Side-chain swaps in a nanobody against an Actinomycetota nucleotidyltransferase domain

The starting design is a nanobody of 113 residues, modelled with all three CDR loops against its target, a nucleotidyltransferase domain-containing protein from Actinomycetota. Every structure and outcome here comes from computer prediction, with no laboratory measurement behind it. Residues are numbered sequentially along each chain, without an antibody numbering scheme.

Target: MGSLPVTELRDLLTAHRAAVLDLLARRGAVNPRVFGSVARGDADTASDIDLLIELPGVRPGAELMAVLALAHELSELLGVKVDVVTNRLLRGGLSRAVQDDATPL

Starting design: QVQLVESGGGLVQPGRSLRLSCAASGYSGVILRMAWYRQAPGKQRELVASIIITGRTRYADSVKGRFTISRDNGKNTVYLQMNSLKPEDTAVYYCNVNFSDYWGQGTQVTVSS

Co-folded model of the target and the binder:
């Protein structure tokens, strides 16, 4: 699977929005935001999707598994690589620039 | 306190190979993602490659097929095998963890004919 332009990735997310939101909801994920190249619209970066979510109902010990499962399921759904993170899993270490650039899904 | 130590850079001729490594220490919690970025003079820092804890990788188009990222989860160390080096690969290479603001001093790679 090759790289896709950022504009095609944004269109892909829009086209599958309902299915993406359903997948997230099934695992208790809330407040999904896109960050990285797709959020900025940068044509010159890697074409994968980066997603920031919250998992308030998931115990901290289970959060890594939930994040990895969501990343896999979303990647299967969209046919492109999707990375998923939460602030809690990263212990608040996510850069300020990433947090400022993140946009609602 | 978080420390990122990059190594393995050098001056090489076009077509040659280098292997970079970066050890992360002092990071609290899981290191879900490790990545290599590079910055050439006068340019913005750009993603080269990333790898998540399960081994799934991501590459910039300019390095696909030439560079290979890998990680040792037990040592919190990330590697970048750089084959078929080109002058345009000349940059300071930095590693990063978890999309964070933590950066080391980097390691210089110079590809000169």
């Amino acid at each position: 699977m090759g790289s896709l332009p950022v504009t095609e990735l944004r269109d892909l997310l829009t086209a599958h929005r309902a299915a993406v939101l359903d997948l997230l909801a099934r695992r208790g994920a809330v407040n999904p935001r896109v960050f990285g190249s797709v959020a900025r619209g940068d044509a010159d970066t890697a074409s994968d999707i980066d997603l920031l979510i919250e998992l308030p109902g998931v115990r901290p010990g289970a959060e890594l598994m939930a994040v990895l499962a969501l990343a896999h399921e979303l990647s299967e759904l969209l046919g492109v690589k999707v990375d998923v993170v939460t602030n809690r899993l990263l212990r608040g270490g996510l850069s300020r620039a990433v947090q400022d650039d993140a946009t609602p899904l | 306190q978080v420390q990122l130590v990059e190594s393995g850079g050098g001056l090489v001729q076009p077509g040659r190979s280098l292997r970079l490594s970066c050890a992360a220490s002092g990071y609290s919690g899981v290191i879900l993602r490790m990545a290599w970025y590079r910055q050439a003079p006068g340019k913005q820092r750009e993603l080269v490659a990333s790898i998540i804890i399960t081994g799934r990788t991501r590459y910039a188009d300019s390095v696909k097929g030439r560079f290979t990222i890998s990680r040792d989860n037990g040592k919190n160390t990330v590697y970048l095998q750089m084959n078929s080096l080109k002058p345009e690969d000349t940059a300071v290479y930095y590693c990063n963890v978890n999309f964070s603001d933590y950066w080391g001093q980097g390691t210089q790679v110079t590809v000169s004919s």

In CDR1, V30 rests on the target's L89 and Y27 hydrogen-bonds to the backbone of its L90. In CDR2, I53 and T54 lean on the target's helical L68, while R56 and R58 reach an acidic patch made of its D48, D50 and D83. In CDR3, N98 touches the target's L90, F99 sits among its F35, D50, V85 and L94, and D101 hydrogen-bonds to the backbone of its R96. Each step makes its swaps in the best design so far and is compared with that design.

Is the R56S variant predicted to bind less well than the starting design? Yes, less well. In CDR2, R56 lies against the target's K81, hydrogen-bonds to the backbone of V82 and forms a salt bridge with D83. Serine is short and uncharged, and only grazes K81. A new hydrogen bond from the binder's D61 to the target's T45 apparently cannot make up the loss in this setting. The swap is dropped.

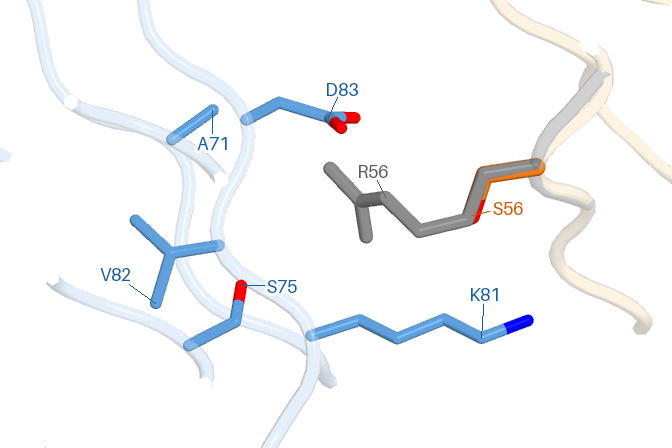
R56S near the target's K81, V82 and D83, with the old side chain gray, the new one orange and target residues blue. Only one of the repeated predictions is pictured each time, with dashes for its possible hydrogen bonds; the discussion ignores those that don't recur across predictions.

What is the predicted consequence of G29A for binding? Decline. Glycine at this CDR1 position hardly reaches the target's R91, whereas alanine settles against both L90 and R91. Elsewhere, the binder's R58 loses touch with the target's A46. The added local contact does not explain the decline, and the starting design stays.

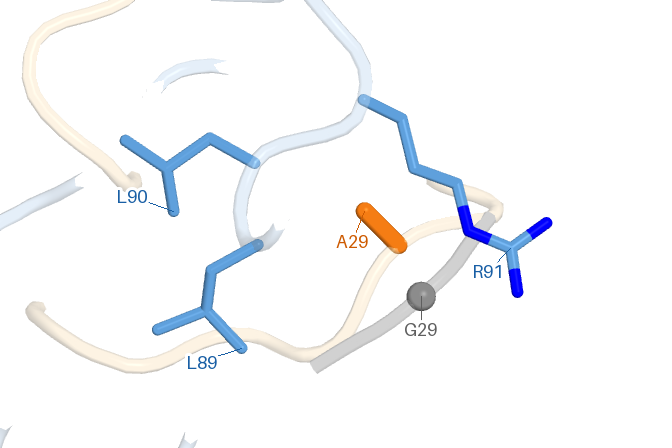
G29A beside the target's L89, L90 and R91.

How would you characterise the modelled effect of R56V with N98W? Strongly unfavourable, and the complex can no longer be placed with confidence. Valine cannot supply the salt bridge from R56 to the target's D83, and tryptophan puts a large ring where N98 met the target's L90. Lost charge or crowding could be responsible, and neither swap is kept.

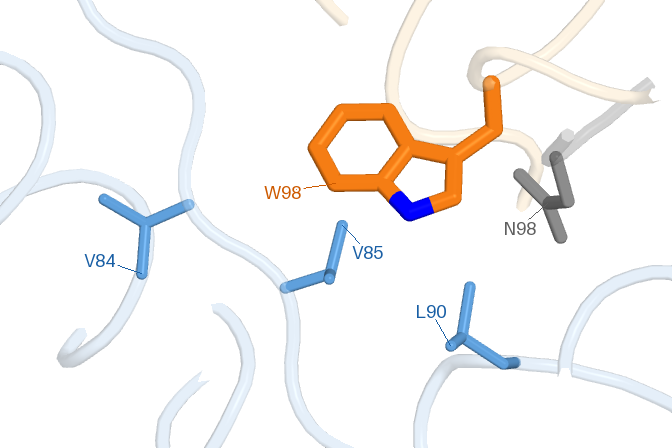
N98W with the target's V84, V85 and L90.

Plainly, is L32A expected to help or harm binding? It harms it greatly, leaving no reliable bound structure. L32 in CDR1 makes only light contacts, but they spread over the target's L64, V67, L68, V84, V85, L89 and L90. Leucine probably fills the space over this hydrophobic surface, or supports the neighbouring loops, in a way that a methyl group cannot. L32 stays.

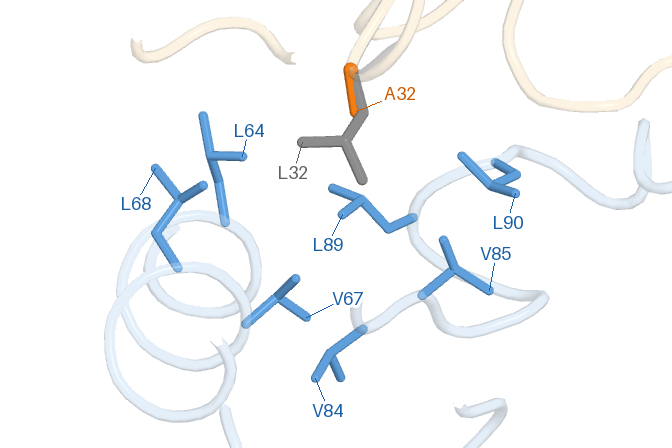
L32A, laid onto the earlier pose, among target residues including L64, L68, V85 and L90.

Would G29W with T54V make the binder stick better, going by the prediction? No, it makes binding far worse, and the docking becomes uncertain. The swaps put the largest side chain where there was none, near the target's R91, and trade a hydroxyl for a methyl beside its L68. Crowding at binder position 29 is plausible, though the two effects cannot be separated. Both are discarded.

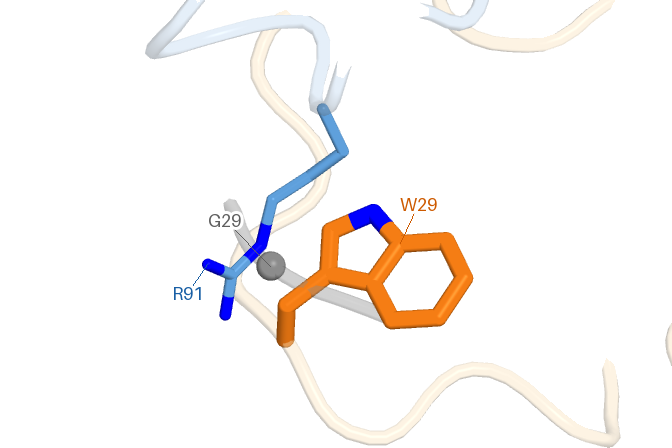
G29W next to the target's R91.

Does G29Q with I53V weaken predicted binding? Yes, severely, with no dependable placement of the binder. Glutamine adds a long polar chain near the target's R91, while valine shortens the side chain that covered its L68. Poor fit in CDR1 or thinner hydrophobic contact in CDR2 could each contribute. The starting design remains the best so far.

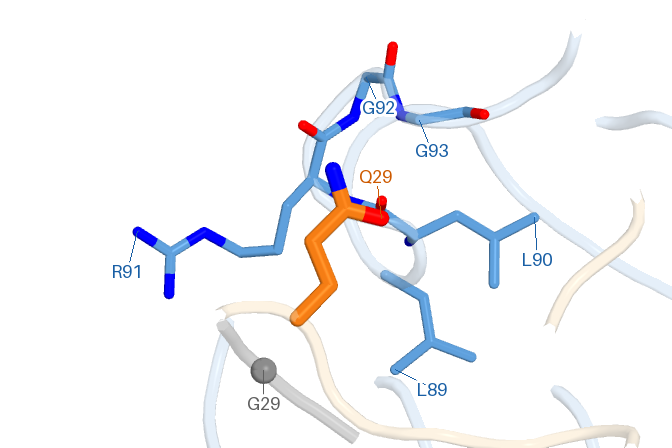
G29Q, laid onto the earlier pose, along the target's L89 to G93.

Is the F99K variant predicted to bind less well than the best design so far? Yes, much less well, and its position on the target is unresolved. F99 nestles among the target's F35, D50, V85 and L94, with a backbone hydrogen bond to S95. Lysine might seem a partner for D50, but this pocket is largely nonpolar and probably suits a flat ring better than a flexible, charged chain. The swap is not kept.

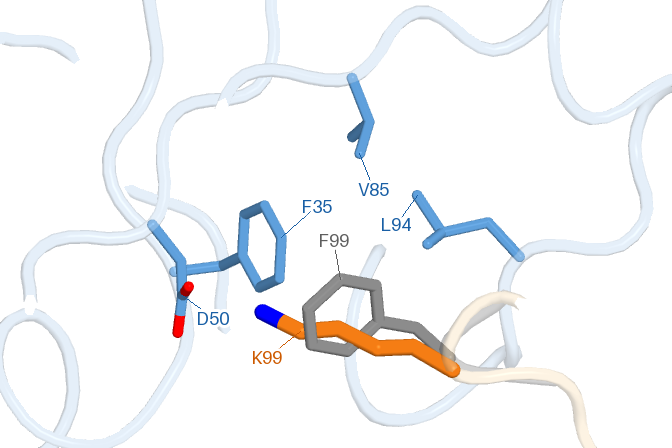
F99K, laid onto the earlier pose, with the target's F35, D50, V85 and L94.

What verdict describes the computed consequence of F99L with D101L? Decline, and a steep one, with no trustworthy complex. Leucine keeps position 99 hydrophobic but removes the ring beside the target's F35. At position 101 it cannot make aspartate's side-chain hydrogen bond to the backbone of the target's R96. Either loss may matter, and both swaps are set aside.

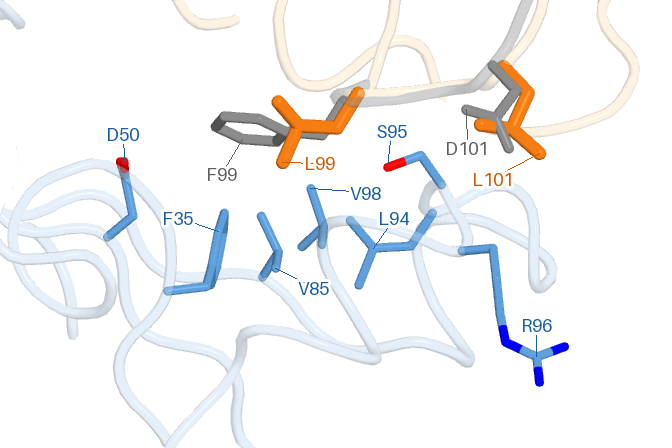
F99L and D101L, laid onto the earlier pose, near the target's F35, V85, L94, S95 and R96.

How does L32I with T57D affect modelled binding? Very unfavourably, and no convincing arrangement emerges. Isoleucine is as large as leucine but branches closer to the backbone, so it may fit differently over the target's hydrophobic surface. Aspartate adds negative charge where the backbone of T57 bonds to the target's K81, not far from the acidic patch. The cause could lie with either, and neither is carried forward.

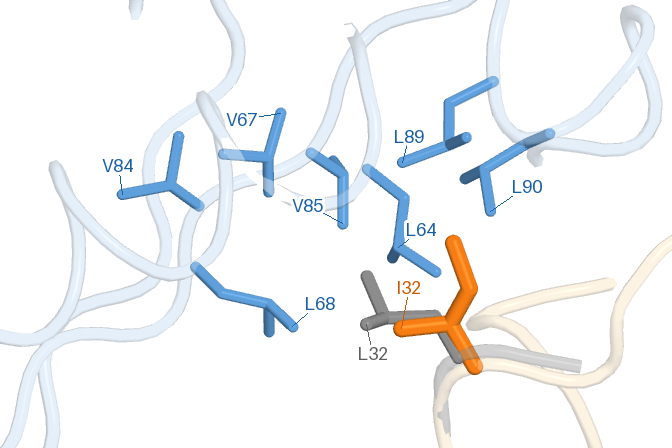
L32I facing target residues including L64, L68, V85 and L90.

Does G29A with F99W help or harm predicted binding? It helps. A29 again meets the target's L90 and R91. W99 keeps the contacts with the target's F35, V85 and L94 and the backbone bond to S95, and now touches D83 in place of D50. The binder's I53 slips off the target's L68. Since G29A alone was unfavourable, the larger ring filling the pocket is the likelier source of the gain, although F99W is not tested alone. Both swaps enter the best design so far.

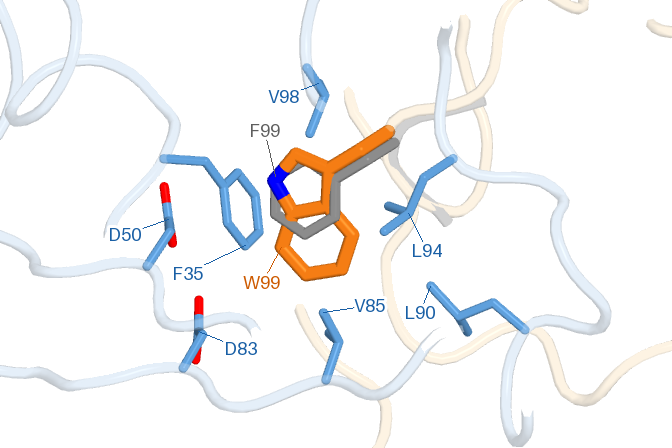
F99W among target residues including F35, D83, V85 and L94.

Is S100T with D101E expected to make the binder stick better? No, it makes binding worse. T100 presses more closely than serine on the target's G93, and the binder's I53 and W99 gain contact with the target's L68 and L90, respectively. E101, however, stays against the target's S95 while losing the hydrogen bond to the R96 backbone. Glutamate may be too long for that bond, though the threonine could share the blame. Both are dropped.

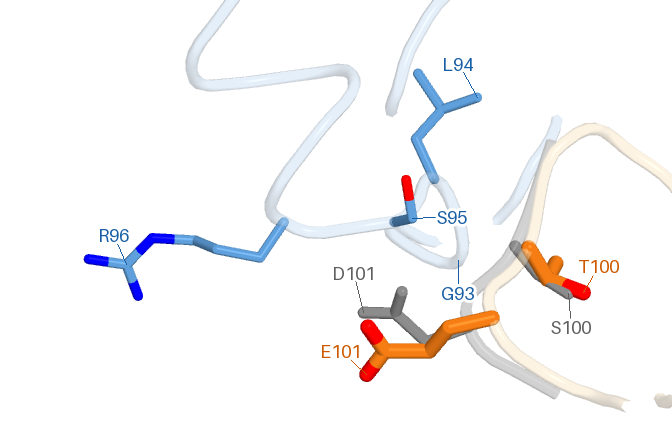
S100T and D101E along the target's G93, L94, S95 and R96.

Does R58T with N98L weaken binding in the model? Yes, drastically, and the binder has no assured position. Threonine cannot replace the salt bridge from R58 to the target's D48. Leucine looks a natural neighbour for the target's L90, but it removes an amide that might help shape CDR3. With the effects entangled, R58 and N98 both stay.

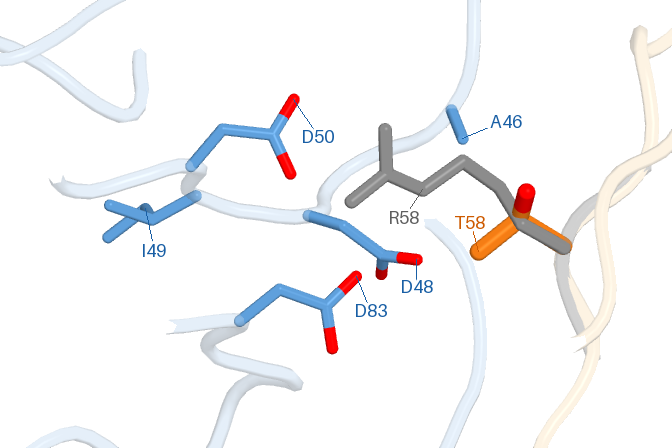
R58T, laid onto the earlier pose, near the target's D48, D50 and D83.

Is the variant with R56S and T57G predicted to bind less well than the best design so far? No, it binds better. S56 gives up the bonds to the target's V82 and D83, while G57 preserves the backbone hydrogen bond to its K81. The binder's R58 now bridges to D83 as well as D48 and lies against K81, despite their like charges. The binder's I53 returns to the target's L68, and its K64 loses a hydrogen bond to the target's S3.

R56S alone hurt the starting design, so context matters. Glycine may let the backbone adjust so that R58 takes over at D83, but A29 and W99 are also present now. Both swaps are carried forward.

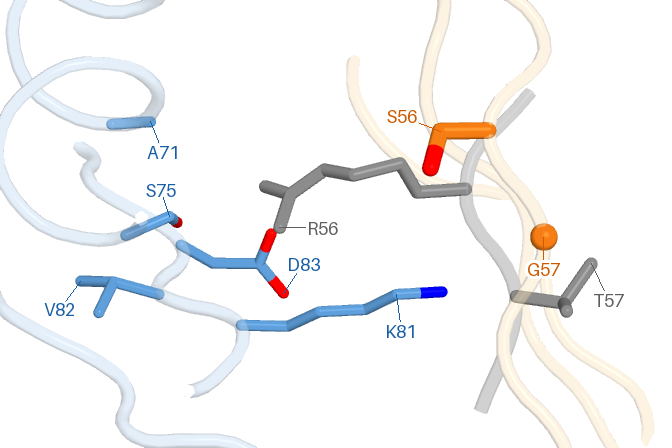
R56S and T57G beside the target's K81, V82 and D83.

What follows for predicted binding from T54I with S100T? Decline, a large one. Although isoleucine is more hydrophobic than threonine, it makes less contact with the target's L68, and T100 merely brushes its G93 and S95, as serine did. The binder's L47 gains contact with the target's A46, but G57 loses its backbone bond to K81, which suggests that CDR2 has shifted. Neither swap can be blamed alone, and neither is kept.

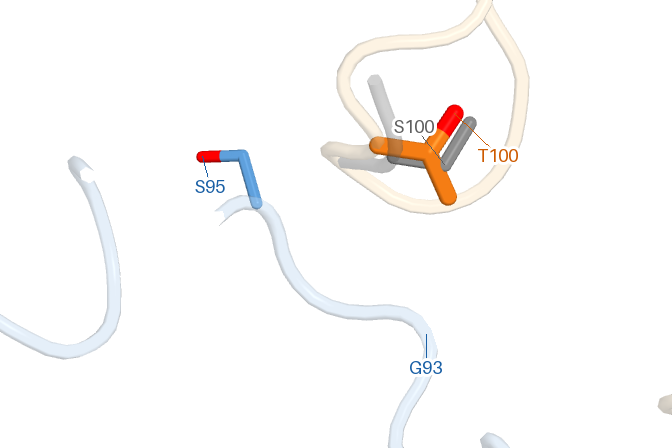
S100T near the target's G93 and S95.

What is the computed effect of G57F with R58G on binding? Unfavourable. F57 only skims the target's K81 and loses the backbone hydrogen bond. G58 has no lasting contact, so the salt bridges to the target's D48 and D83 vanish, and the binder's I53 also leaves L68. Losing these polar anchors is a likely cause, and the pair is discarded.

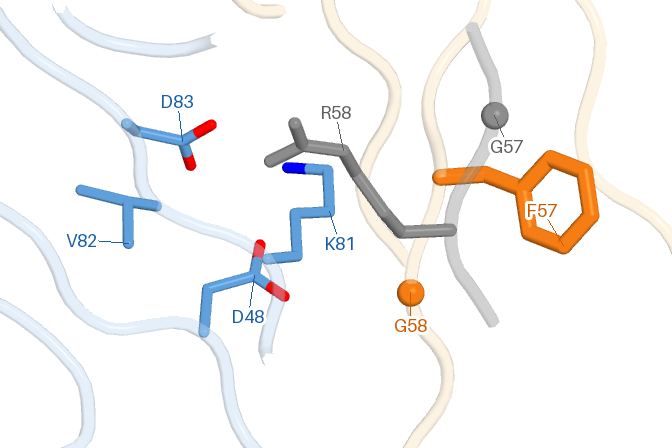
G57F and R58G with the target's D48, K81, V82 and D83.

Put plainly, is T54D predicted to help or harm binding? It helps. Aspartate makes only faint contact with the target's L68, where threonine rested against it, while the binder's I52 gains contact with the target's D83. No new salt bridge accounts for the gain. Position 54 may be better off polar and away from the leucine, letting CDR2 settle differently, which would also fit the poor results of the pairs containing valine or isoleucine there. T54D is kept.

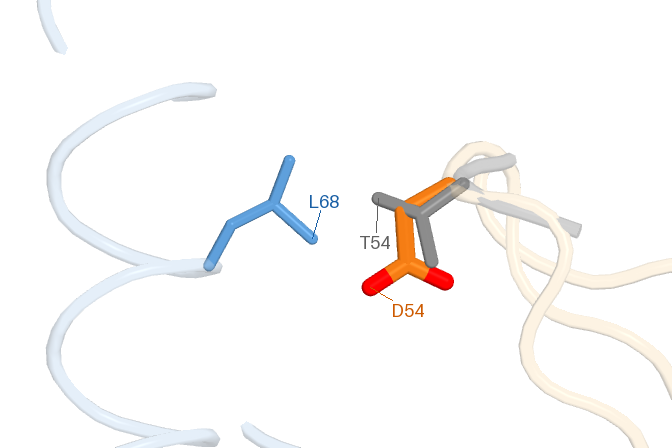
T54D beside the target's L68.

Would N98E with W99K be expected to make the binder stick better? No, it makes binding far worse, and the model cannot settle on a complex. Glutamate brings a charge to the target's nonpolar L90, and lysine removes the ring that spanned its F35, D83, V85, L90 and L94. This echoes F99K, although N98E may contribute. Neither is kept.

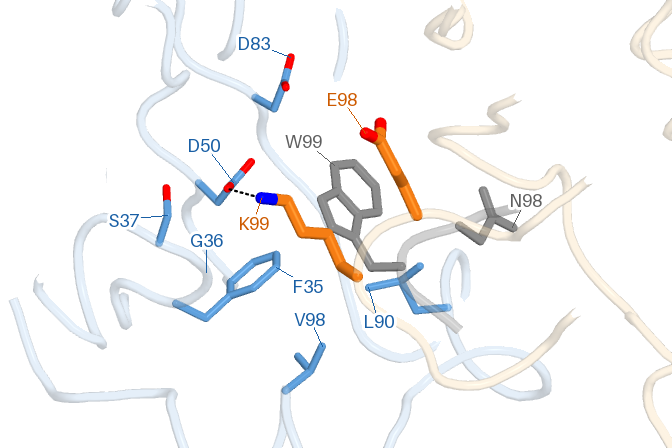
N98E and W99K near target residues including F35, D50, D83 and L90.

The best design overall carries G29A, T54D, R56S, T57G and F99W. It has a confidently modelled interface and is predicted to bind far better than the starting design.

Final design: QVQLVESGGGLVQPGRSLRLSCAASGYSAVILRMAWYRQAPGKQRELVASIIIDGSGRYADSVKGRFTISRDNGKNTVYLQMNSLKPEDTAVYYCNVNWSDYWGQGTQVTVSS

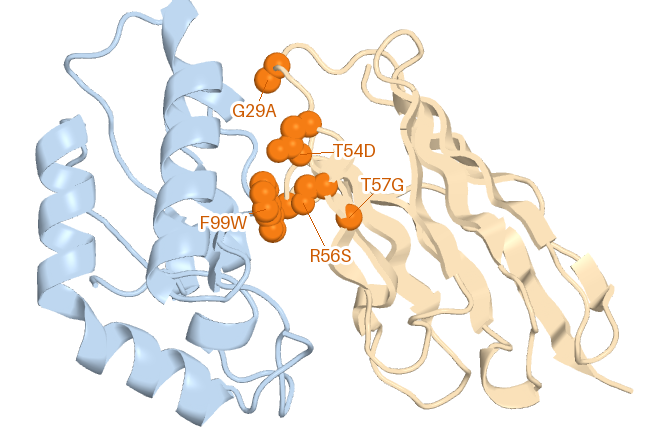
The whole final complex, with the target pale blue, the binder pale orange and the side chains that differ from the start as orange spheres.

Against this target, the predictions favour an aromatic ring at binder position 99, with tryptophan in the best design, set among the target's F35, V85, L90 and L94 and backbone-bonded to S95. Around it they favour hydrophobic cover, with the binder's L32 on the target's V85, V30 on L89 and I53 on L64 and L68. The favoured polar anchors are the binder's R58, paired with the target's D48 and D83, and D101, bonded to the backbone of its R96. In CDR2 they prefer aspartate at 54, and serine at 56 when accompanied by glycine at 57.

The clearest things to avoid, by these predictions, are lysine at binder position 99 and alanine at 32. Bulky residues at 29, hydrophobic ones at 54, threonine at 100 and replacements for R58, N98 or D101 also look unfavourable, though each was tried only alongside another swap.